Engineer: A valine on a loop, next to an aspartate, marks this site on an M48B family peptidase from Gammaproteobacteria.

The target sequence is: MDSGNQVASKSSKYGKRLAKIAKALGNNINGTPVNYKVYMTSDVNAWAMANGCVRVYSGLMDMMNDNEIEGVLGHELGHVALGTRWLK

The starting minibinder is: NKFEKLAIEMIKSALSESFEEALSKSRKVISSMSYRDARKALRALIDVMKRLGFPISPTLFFIFDILLRRADDKDELLKIAKQLVKFINKLAQ

Modelled complex:
């Protein structure tokens, strides 16, 4: 999943920020375990996959505060949840 | 309109030149504009990218929409422009 990307350490400023955001969002969506990682890149992006992988780029975190990042990731998690229920 | 024309020029530059050249040109254009006009130019850029079928995910559109709505000055707009130019330039690689 993370092939080709440098993952920020949990002790880094990005890892610490994401840990707080993940605590607010939760580690389980509709029974699927959710894991959060920051990819170290100056680009802007974030995504969530149906398998529970949630990824955010450090470049995005440099441009948004924690509440904004939470909103982006929450939007992504809502699509995952809605996609499994609404697409049937 | 004039903002759509500017957007097309920024896209052409980002697709055909080095990132540094394309960014420099984009910064000059935005710096010459009022804050309000610069916002309109970047909105037009995002809209043109969508219309031309650039591979922008719904999430990335959402991200840029948030960034653009919350930019309070031209310095923040320039940060958004850098990310847009970088995205386009990487597509040409």
């Amino acid at each position: 999943m993370d092939s080709g990307n440098q993952v920020a350490s949990k002790s880094s400023k990005y890892g610490k920020r994401l840990a707080k955001i993940a605590k607010a969002l939760g580690n389980n969506i509709n029974g699927t375990p959710v894991n959060y990682k920051v990819y170290m890149t100056s680009d802007v992006n974030a995504w969530a996959m149906a398998n529970g992988c949630v990824r955010v780029y450090s470049g995005l975190m440099d441009m948004m505060n924690d509440n904004e990042i939470e909103g982006v990731l929450g939007h992504e998690l809502g699509h995952v949840a809605l996609g499994t229920r609404w697409l049937k | 309109n004039k903002f759509e024309k500017l957007a097309i020029e920024m896209i052409k530059s980002a697709l055909s030149e080095s990132f540094e050249e394309a960014l420099s040109k984009s910064r000059k254009v935005i710096s010459s504009m009022s804050y309000r006009d610069a916002r309109k130019a970047l909105r037009a850029l995002i809209d043109v990218m969508k219309r031309l079928g650039f591979p922008i995910s719904p999430t990335l559109f959402f991200i840029f929409d948030i960034l653009l709505r919350r930019a309070d000055d031209k310095d923040e707009l320039l940060k958004i422009a850098k990310q847009l130019v970088k995205f386009i330039n990487k597509l040409a690689q």

How do they meet?

Analyst: Binder helix 4 lies against target Val44 and a nonpolar patch including Met63, Met64 and Val72, while helix 5 makes polar contacts with the valine's loop. Every structure and outcome here is computed, not measured. Each mutant is made from and compared with the baseline, the best design so far.

Engineer: What comes of changing binder Arg70 to Thr and Lys90 to Tyr?

Analyst: Predicted binding is about the same, so the baseline stays. Thr70 still touches target Glu68 without the old salt bridge, and Tyr90 gives up the bridge to target Asp43. Neither bridge appears essential.

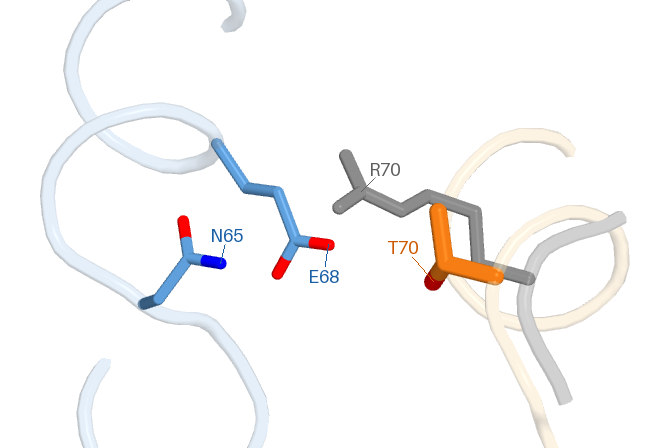
Binder Arg70 to Thr near target Asn65 and Glu68, with the old side chain gray, the new one orange and target residues blue. Throughout, dashed lines are the polar contacts of just the one model drawn; some don't hold up in repeat predictions, and the text doesn't count them.

Engineer: And Ile66 to Met, in binder helix 4?

Analyst: Predicted affinity holds level, and the replacement is not kept. Isoleucine contacts target Met64, and the longer methionine also reaches Glu68 and Val72, without evident benefit.

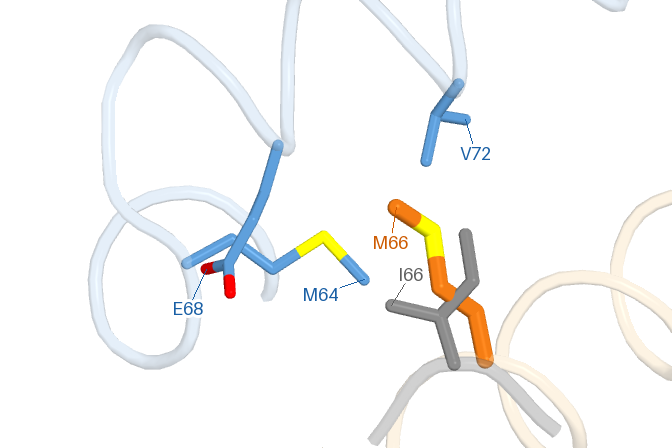
Binder Ile66 to Met, with target Met64, Glu68 and Val72.

Engineer: What about Leu67 to Ser with Arg70 to Tyr, in that helix?

Analyst: The modelled interface deteriorates sharply, and the binder has no reliable placement. In the baseline, Leu67 rests on target Met63 and Met64. Small, polar serine probably cannot cover them, though tyrosine may share the blame.

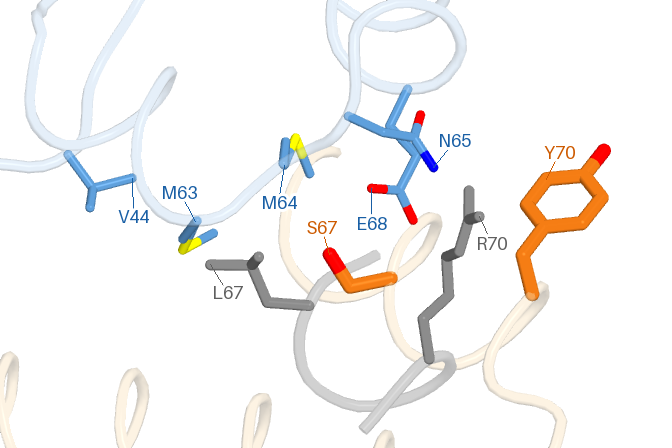
Binder Leu67 to Ser and Arg70 to Tyr, with target Met63, Met64 and Glu68.

Engineer: In binder helix 5, how do Lys79 to Trp and Lys90 to Asn fare?

Analyst: Predicted binding is far weaker, with no convincing bound arrangement. Lys79 only grazes target Met63, while Lys90 pairs with target Asp43. Since Tyr90 loses that pairing harmlessly, the bulky tryptophan is the likelier cause, though it is not isolated.

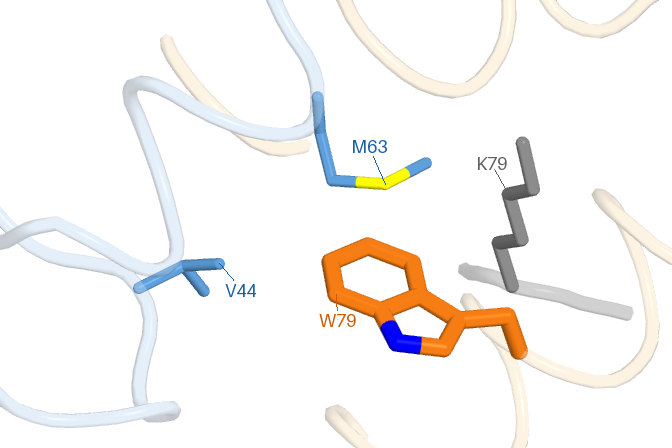
Binder Lys79 to Trp, with target Val44 and Met63.

Engineer: Suppose we change binder Ile80 to Leu and Lys86 to Leu.

Analyst: Predicted affinity is lower. Position 80 skims target Met63 either way, but Leu86 loses lysine's hydrogen bond to target Ser42 and salt bridge to Asp43. That may contribute, although the two replacements cannot be separated.

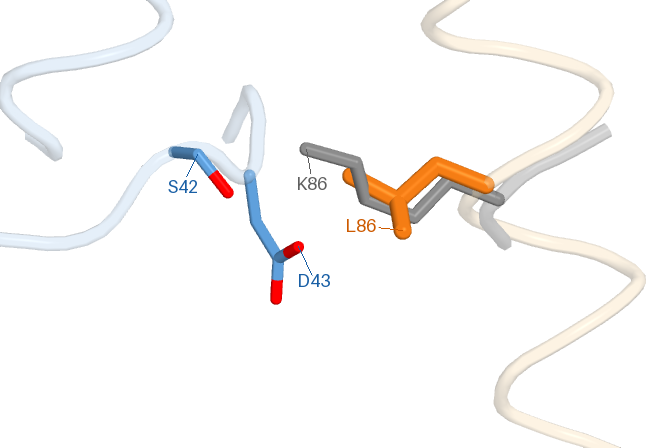
Binder Lys86 to Leu, with target Ser42 and Asp43.

Engineer: What does Phe87 to His do, also in helix 5?

Analyst: The modelled interface improves, making this the baseline. Phenylalanine has no lasting target contact, whereas histidine hydrogen-bonds to the backbone of target Val44, and binder Gln83 gains contact with target Asp43. A polar ring seems to suit the loop's available backbone.

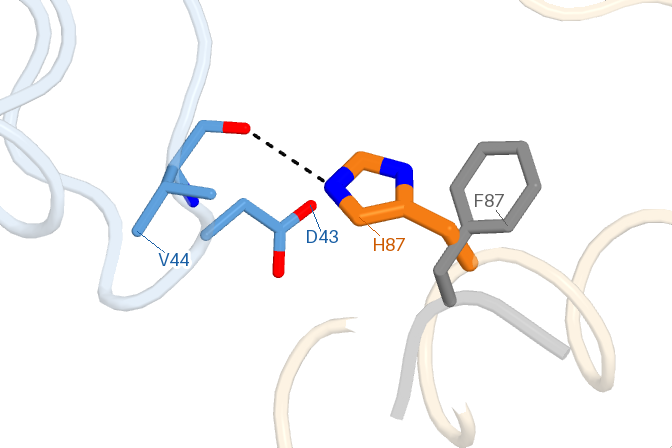
Binder Phe87 to His, with target Asp43 and Val44.

Engineer: How about binder Ile80 to Tyr with Gln83 to Leu?

Analyst: Predicted binding is much weaker. Both new side chains touch target Met63, but leucine cannot make glutamine's hydrogen bonds to the backbone of target Ser42 and Val44. Binder Lys86 also loses Ser42, and binder Phe64 loses Val44. Added packing apparently cannot replace that hold on the loop.

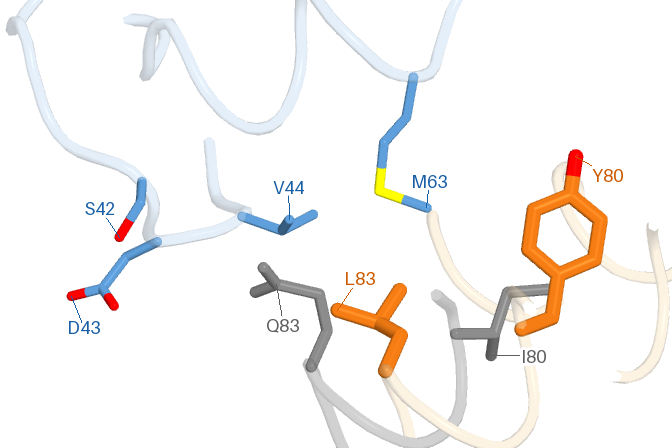
Binder Ile80 to Tyr and Gln83 to Leu, with target Ser42, Val44 and Met63.

Engineer: Back in binder helix 4, what of Leu60 to Asn with Ile66 to Met?

Analyst: This mutant's predicted affinity is far lower. Binder Leu60 sits against target Val44 and Asn45, which asparagine hardly reaches, and binder Phe64 loses Val44 too. Met66 makes the same contacts as when tolerated alone, which points toward the polar Asn60.

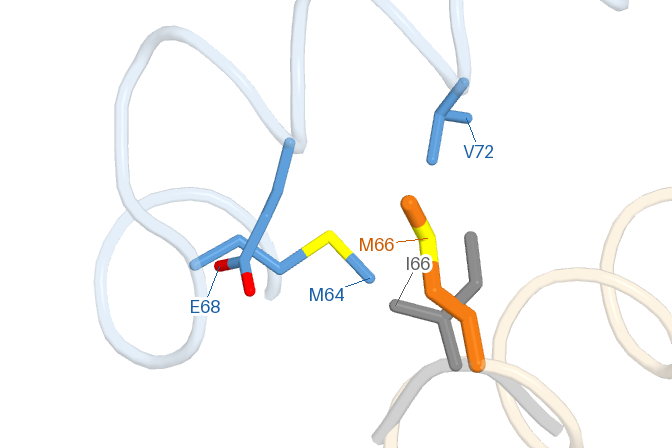
Binder Ile66 to Met, with target Met64, Glu68 and Val72.

Engineer: And binder Phe62 to Leu with Ile66 to Met?

Analyst: Predicted binding is stronger, and both join His87 in the baseline. Leu62 keeps target His75 but relinquishes Val72, which Met66 now reaches, and binder Ile63 gains target Val44. Perhaps removing the ring lets the helix settle, but Leu62 is never tried alone, so the pair shares the credit.

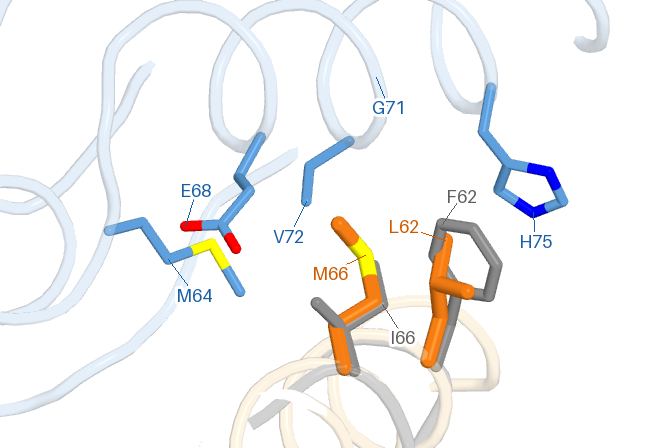
Binder Phe62 to Leu and Ile66 to Met, with target Met64, Glu68, Val72 and His75.

Engineer: What follows from Arg69 to Lys, in the same helix?

Analyst: The modelled interface is essentially unchanged, and arginine stays. Both side chains are positive, and neither engages the target consistently.

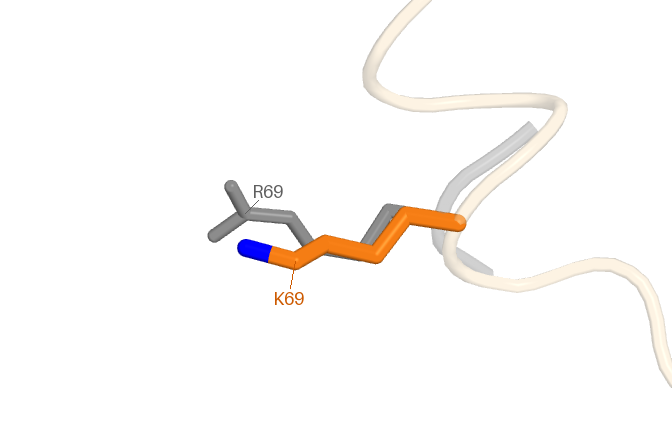
Binder Arg69 to Lys, with no target residue close enough to draw.

Engineer: How does binder Leu60 to Tyr fare?

Analyst: Predicted affinity is much lower. Tyrosine only brushes target Val44 and Asn45, where leucine packs. Binder Ile63 loses its contact with Val44, and binder His87 its hydrogen bond there. The larger ring plausibly disturbs the fit along the loop.

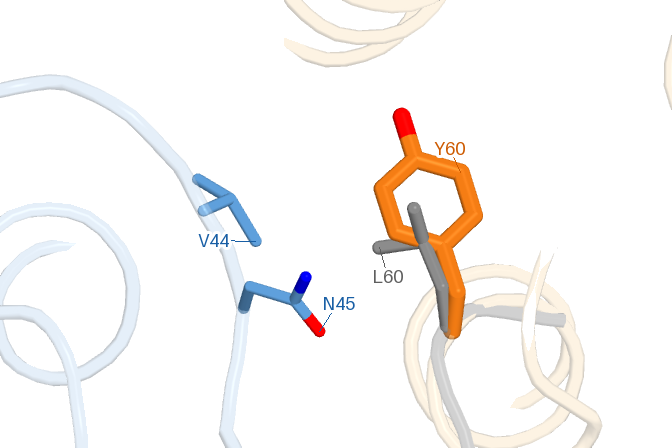
Binder Leu60 to Tyr, with target Val44 and Asn45.

Engineer: What about binder Ile63 to Trp and Met66 to Arg?

Analyst: The modelled interface deteriorates severely, leaving no trustworthy placement. Ile63 normally nestles among target Val44, Asn45, Leu60 and Val72, with Met66 against target Met64, Glu68 and Val72. Excess bulk, a charge on this largely nonpolar surface, or both could be responsible.

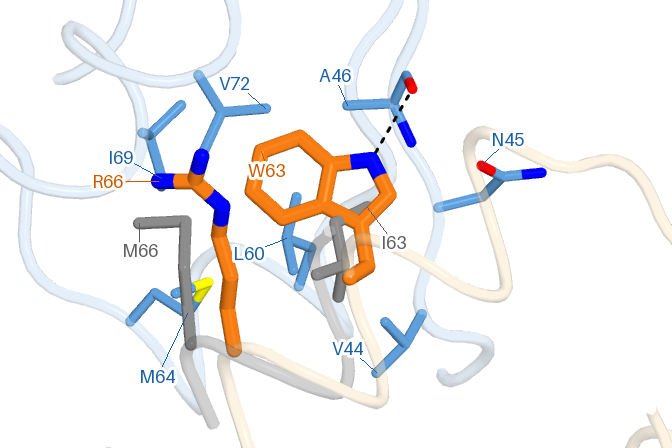
Binder Ile63 to Trp and Met66 to Arg, with target Val44, Leu60, Met64 and Val72.

Engineer: And Pro58 to Lys, early in binder helix 4?

Analyst: Predicted binding barely moves, so proline stays. Its contact with target Trp86 disappears and lysine finds no steady partner, suggesting that this contact is dispensable.

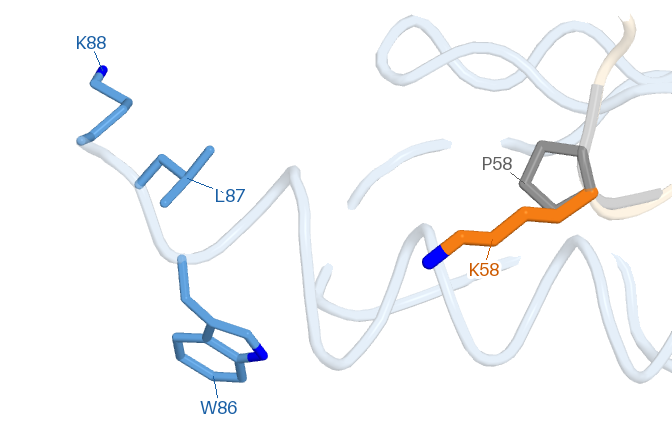
Binder Pro58 to Lys, with target Trp86, Leu87 and Lys88.

Engineer: What happens with binder Pro58 to Leu and Lys86 to Glu?

Analyst: Here predicted binding is far weaker. Leu58 loses target Trp86, as the tolerated lysine does. Glu86 puts a negative charge beside target Asp43 in place of a salt bridge, and binder Leu60, Ile63 and Phe64 all lose target Val44. Repulsion from the loop is the likeliest explanation.

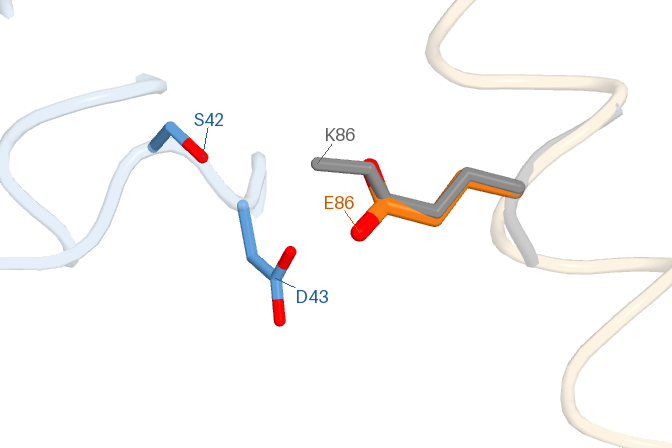
Binder Lys86 to Glu, with target Ser42 and Asp43.

Engineer: Take binder Leu60 to Asp.

Analyst: Predicted affinity is far lower, and the binder cannot be placed with confidence. Leucine's packing on target Val44 and Asn45 seems hard to replace. Aspartate, asparagine and tyrosine together suggest a need for a medium-sized nonpolar side chain.

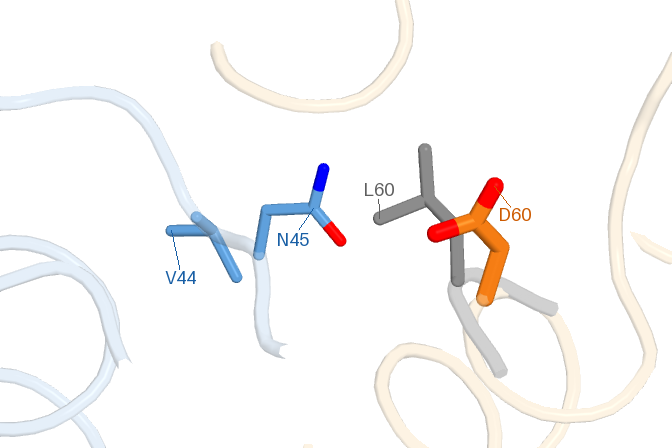
Binder Leu60 to Asp, with target Val44 and Asn45.

Engineer: What of binder Lys86 to Ile?

Analyst: Predicted affinity is comparable, and lysine stays. The bonds to target Ser42 and Asp43 go, while binder Leu67 gains target Val44. Those bonds therefore look optional, and their loss alone may not explain the earlier Leu80 and Leu86 mutant.

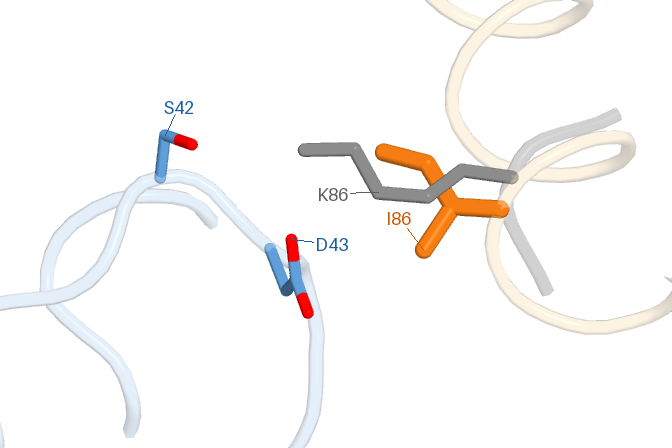
Binder Lys86 to Ile, with target Ser42 and Asp43.

Engineer: How do Pro58 to Glu and Arg70 to Gly fare, at opposite ends of binder helix 4?

Analyst: The modelled interface improves, and both enter the baseline. Glu58 trades contact with target Trp86 for a hydrogen bond to target His79. Gly70 gives up arginine's salt bridge to target Glu68 and hydrogen bond to the backbone of target Met63. The carboxylate's new bond may outweigh those losses, but neither replacement is isolated.

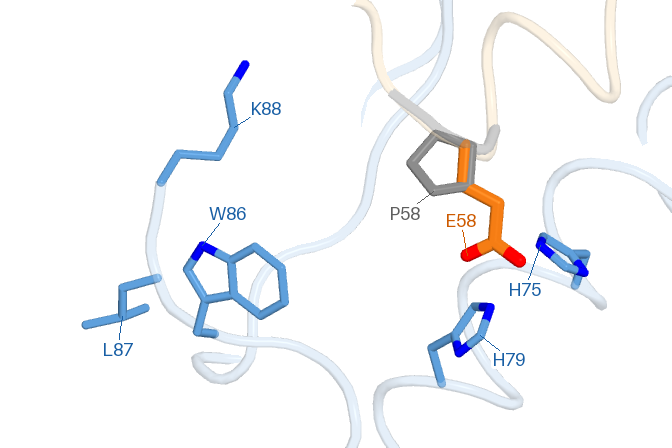
Binder Pro58 to Glu, with target His75, His79 and Trp86.

Engineer: And binder Leu67 to Asn?

Analyst: Predicted binding is much weaker, with no dependable bound structure. Leucine covers target Val44, Met63 and Met64, where a polar amide probably fits poorly. That agrees with the Ser67 mutant.

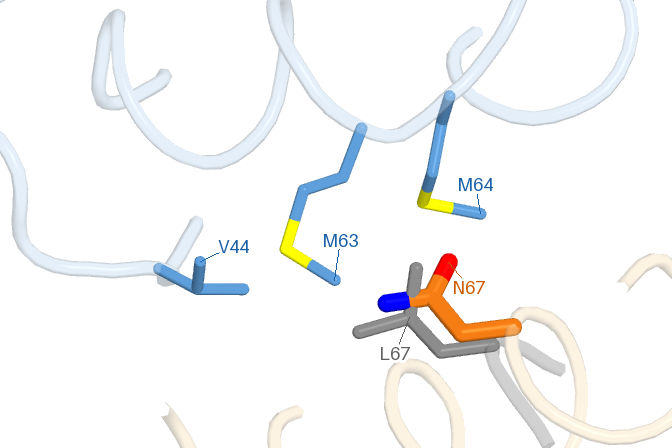
Binder Leu67 to Asn, with target Val44, Met63 and Met64.

Engineer: Which design comes out best overall?

Analyst: The one carrying Pro58 to Glu, Phe62 to Leu, Ile66 to Met, Arg70 to Gly and Phe87 to His. Its predicted binding is far stronger than the starting design's, and its interface is modelled with confidence.

Its sequence is: NKFEKLAIEMIKSALSESFEEALSKSRKVISSMSYRDARKALRALIDVMKRLGFPISETLFLIFDMLLRGADDKDELLKIAKQLVKHINKLAQ

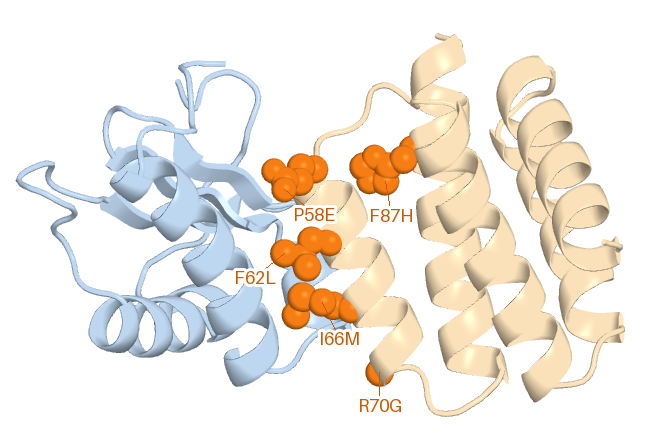
The final complex, with the target pale blue, the binder pale orange and side chains that differ from the start as orange spheres.

Engineer: So what does this target want from a binder?

Analyst: The predictions favor a nonpolar face of moderately sized side chains on helix 4. Binder Leu60, Ile63 and Leu67 gather around target Val44 and the neighbouring nonpolar patch, supported by binder Phe64. Binder Leu62 and Met66 together extend that face to target His75 and Val72.

Around it, they favor hydrogen-bonding side chains: binder Gln83 and His87 for the loop backbone, and binder Glu58 and Thr59 for target His79 and Glu76. Salt bridges from binder positions 70, 86 and 90 appear negotiable.

They disfavor polar side chains at binder positions 60 and 67, including the bulky tyrosine at 60. On the less certain evidence of paired replacements, they also disfavor an acid at 86, leucine at 83, tryptophan at 63 or 79, and arginine at 66.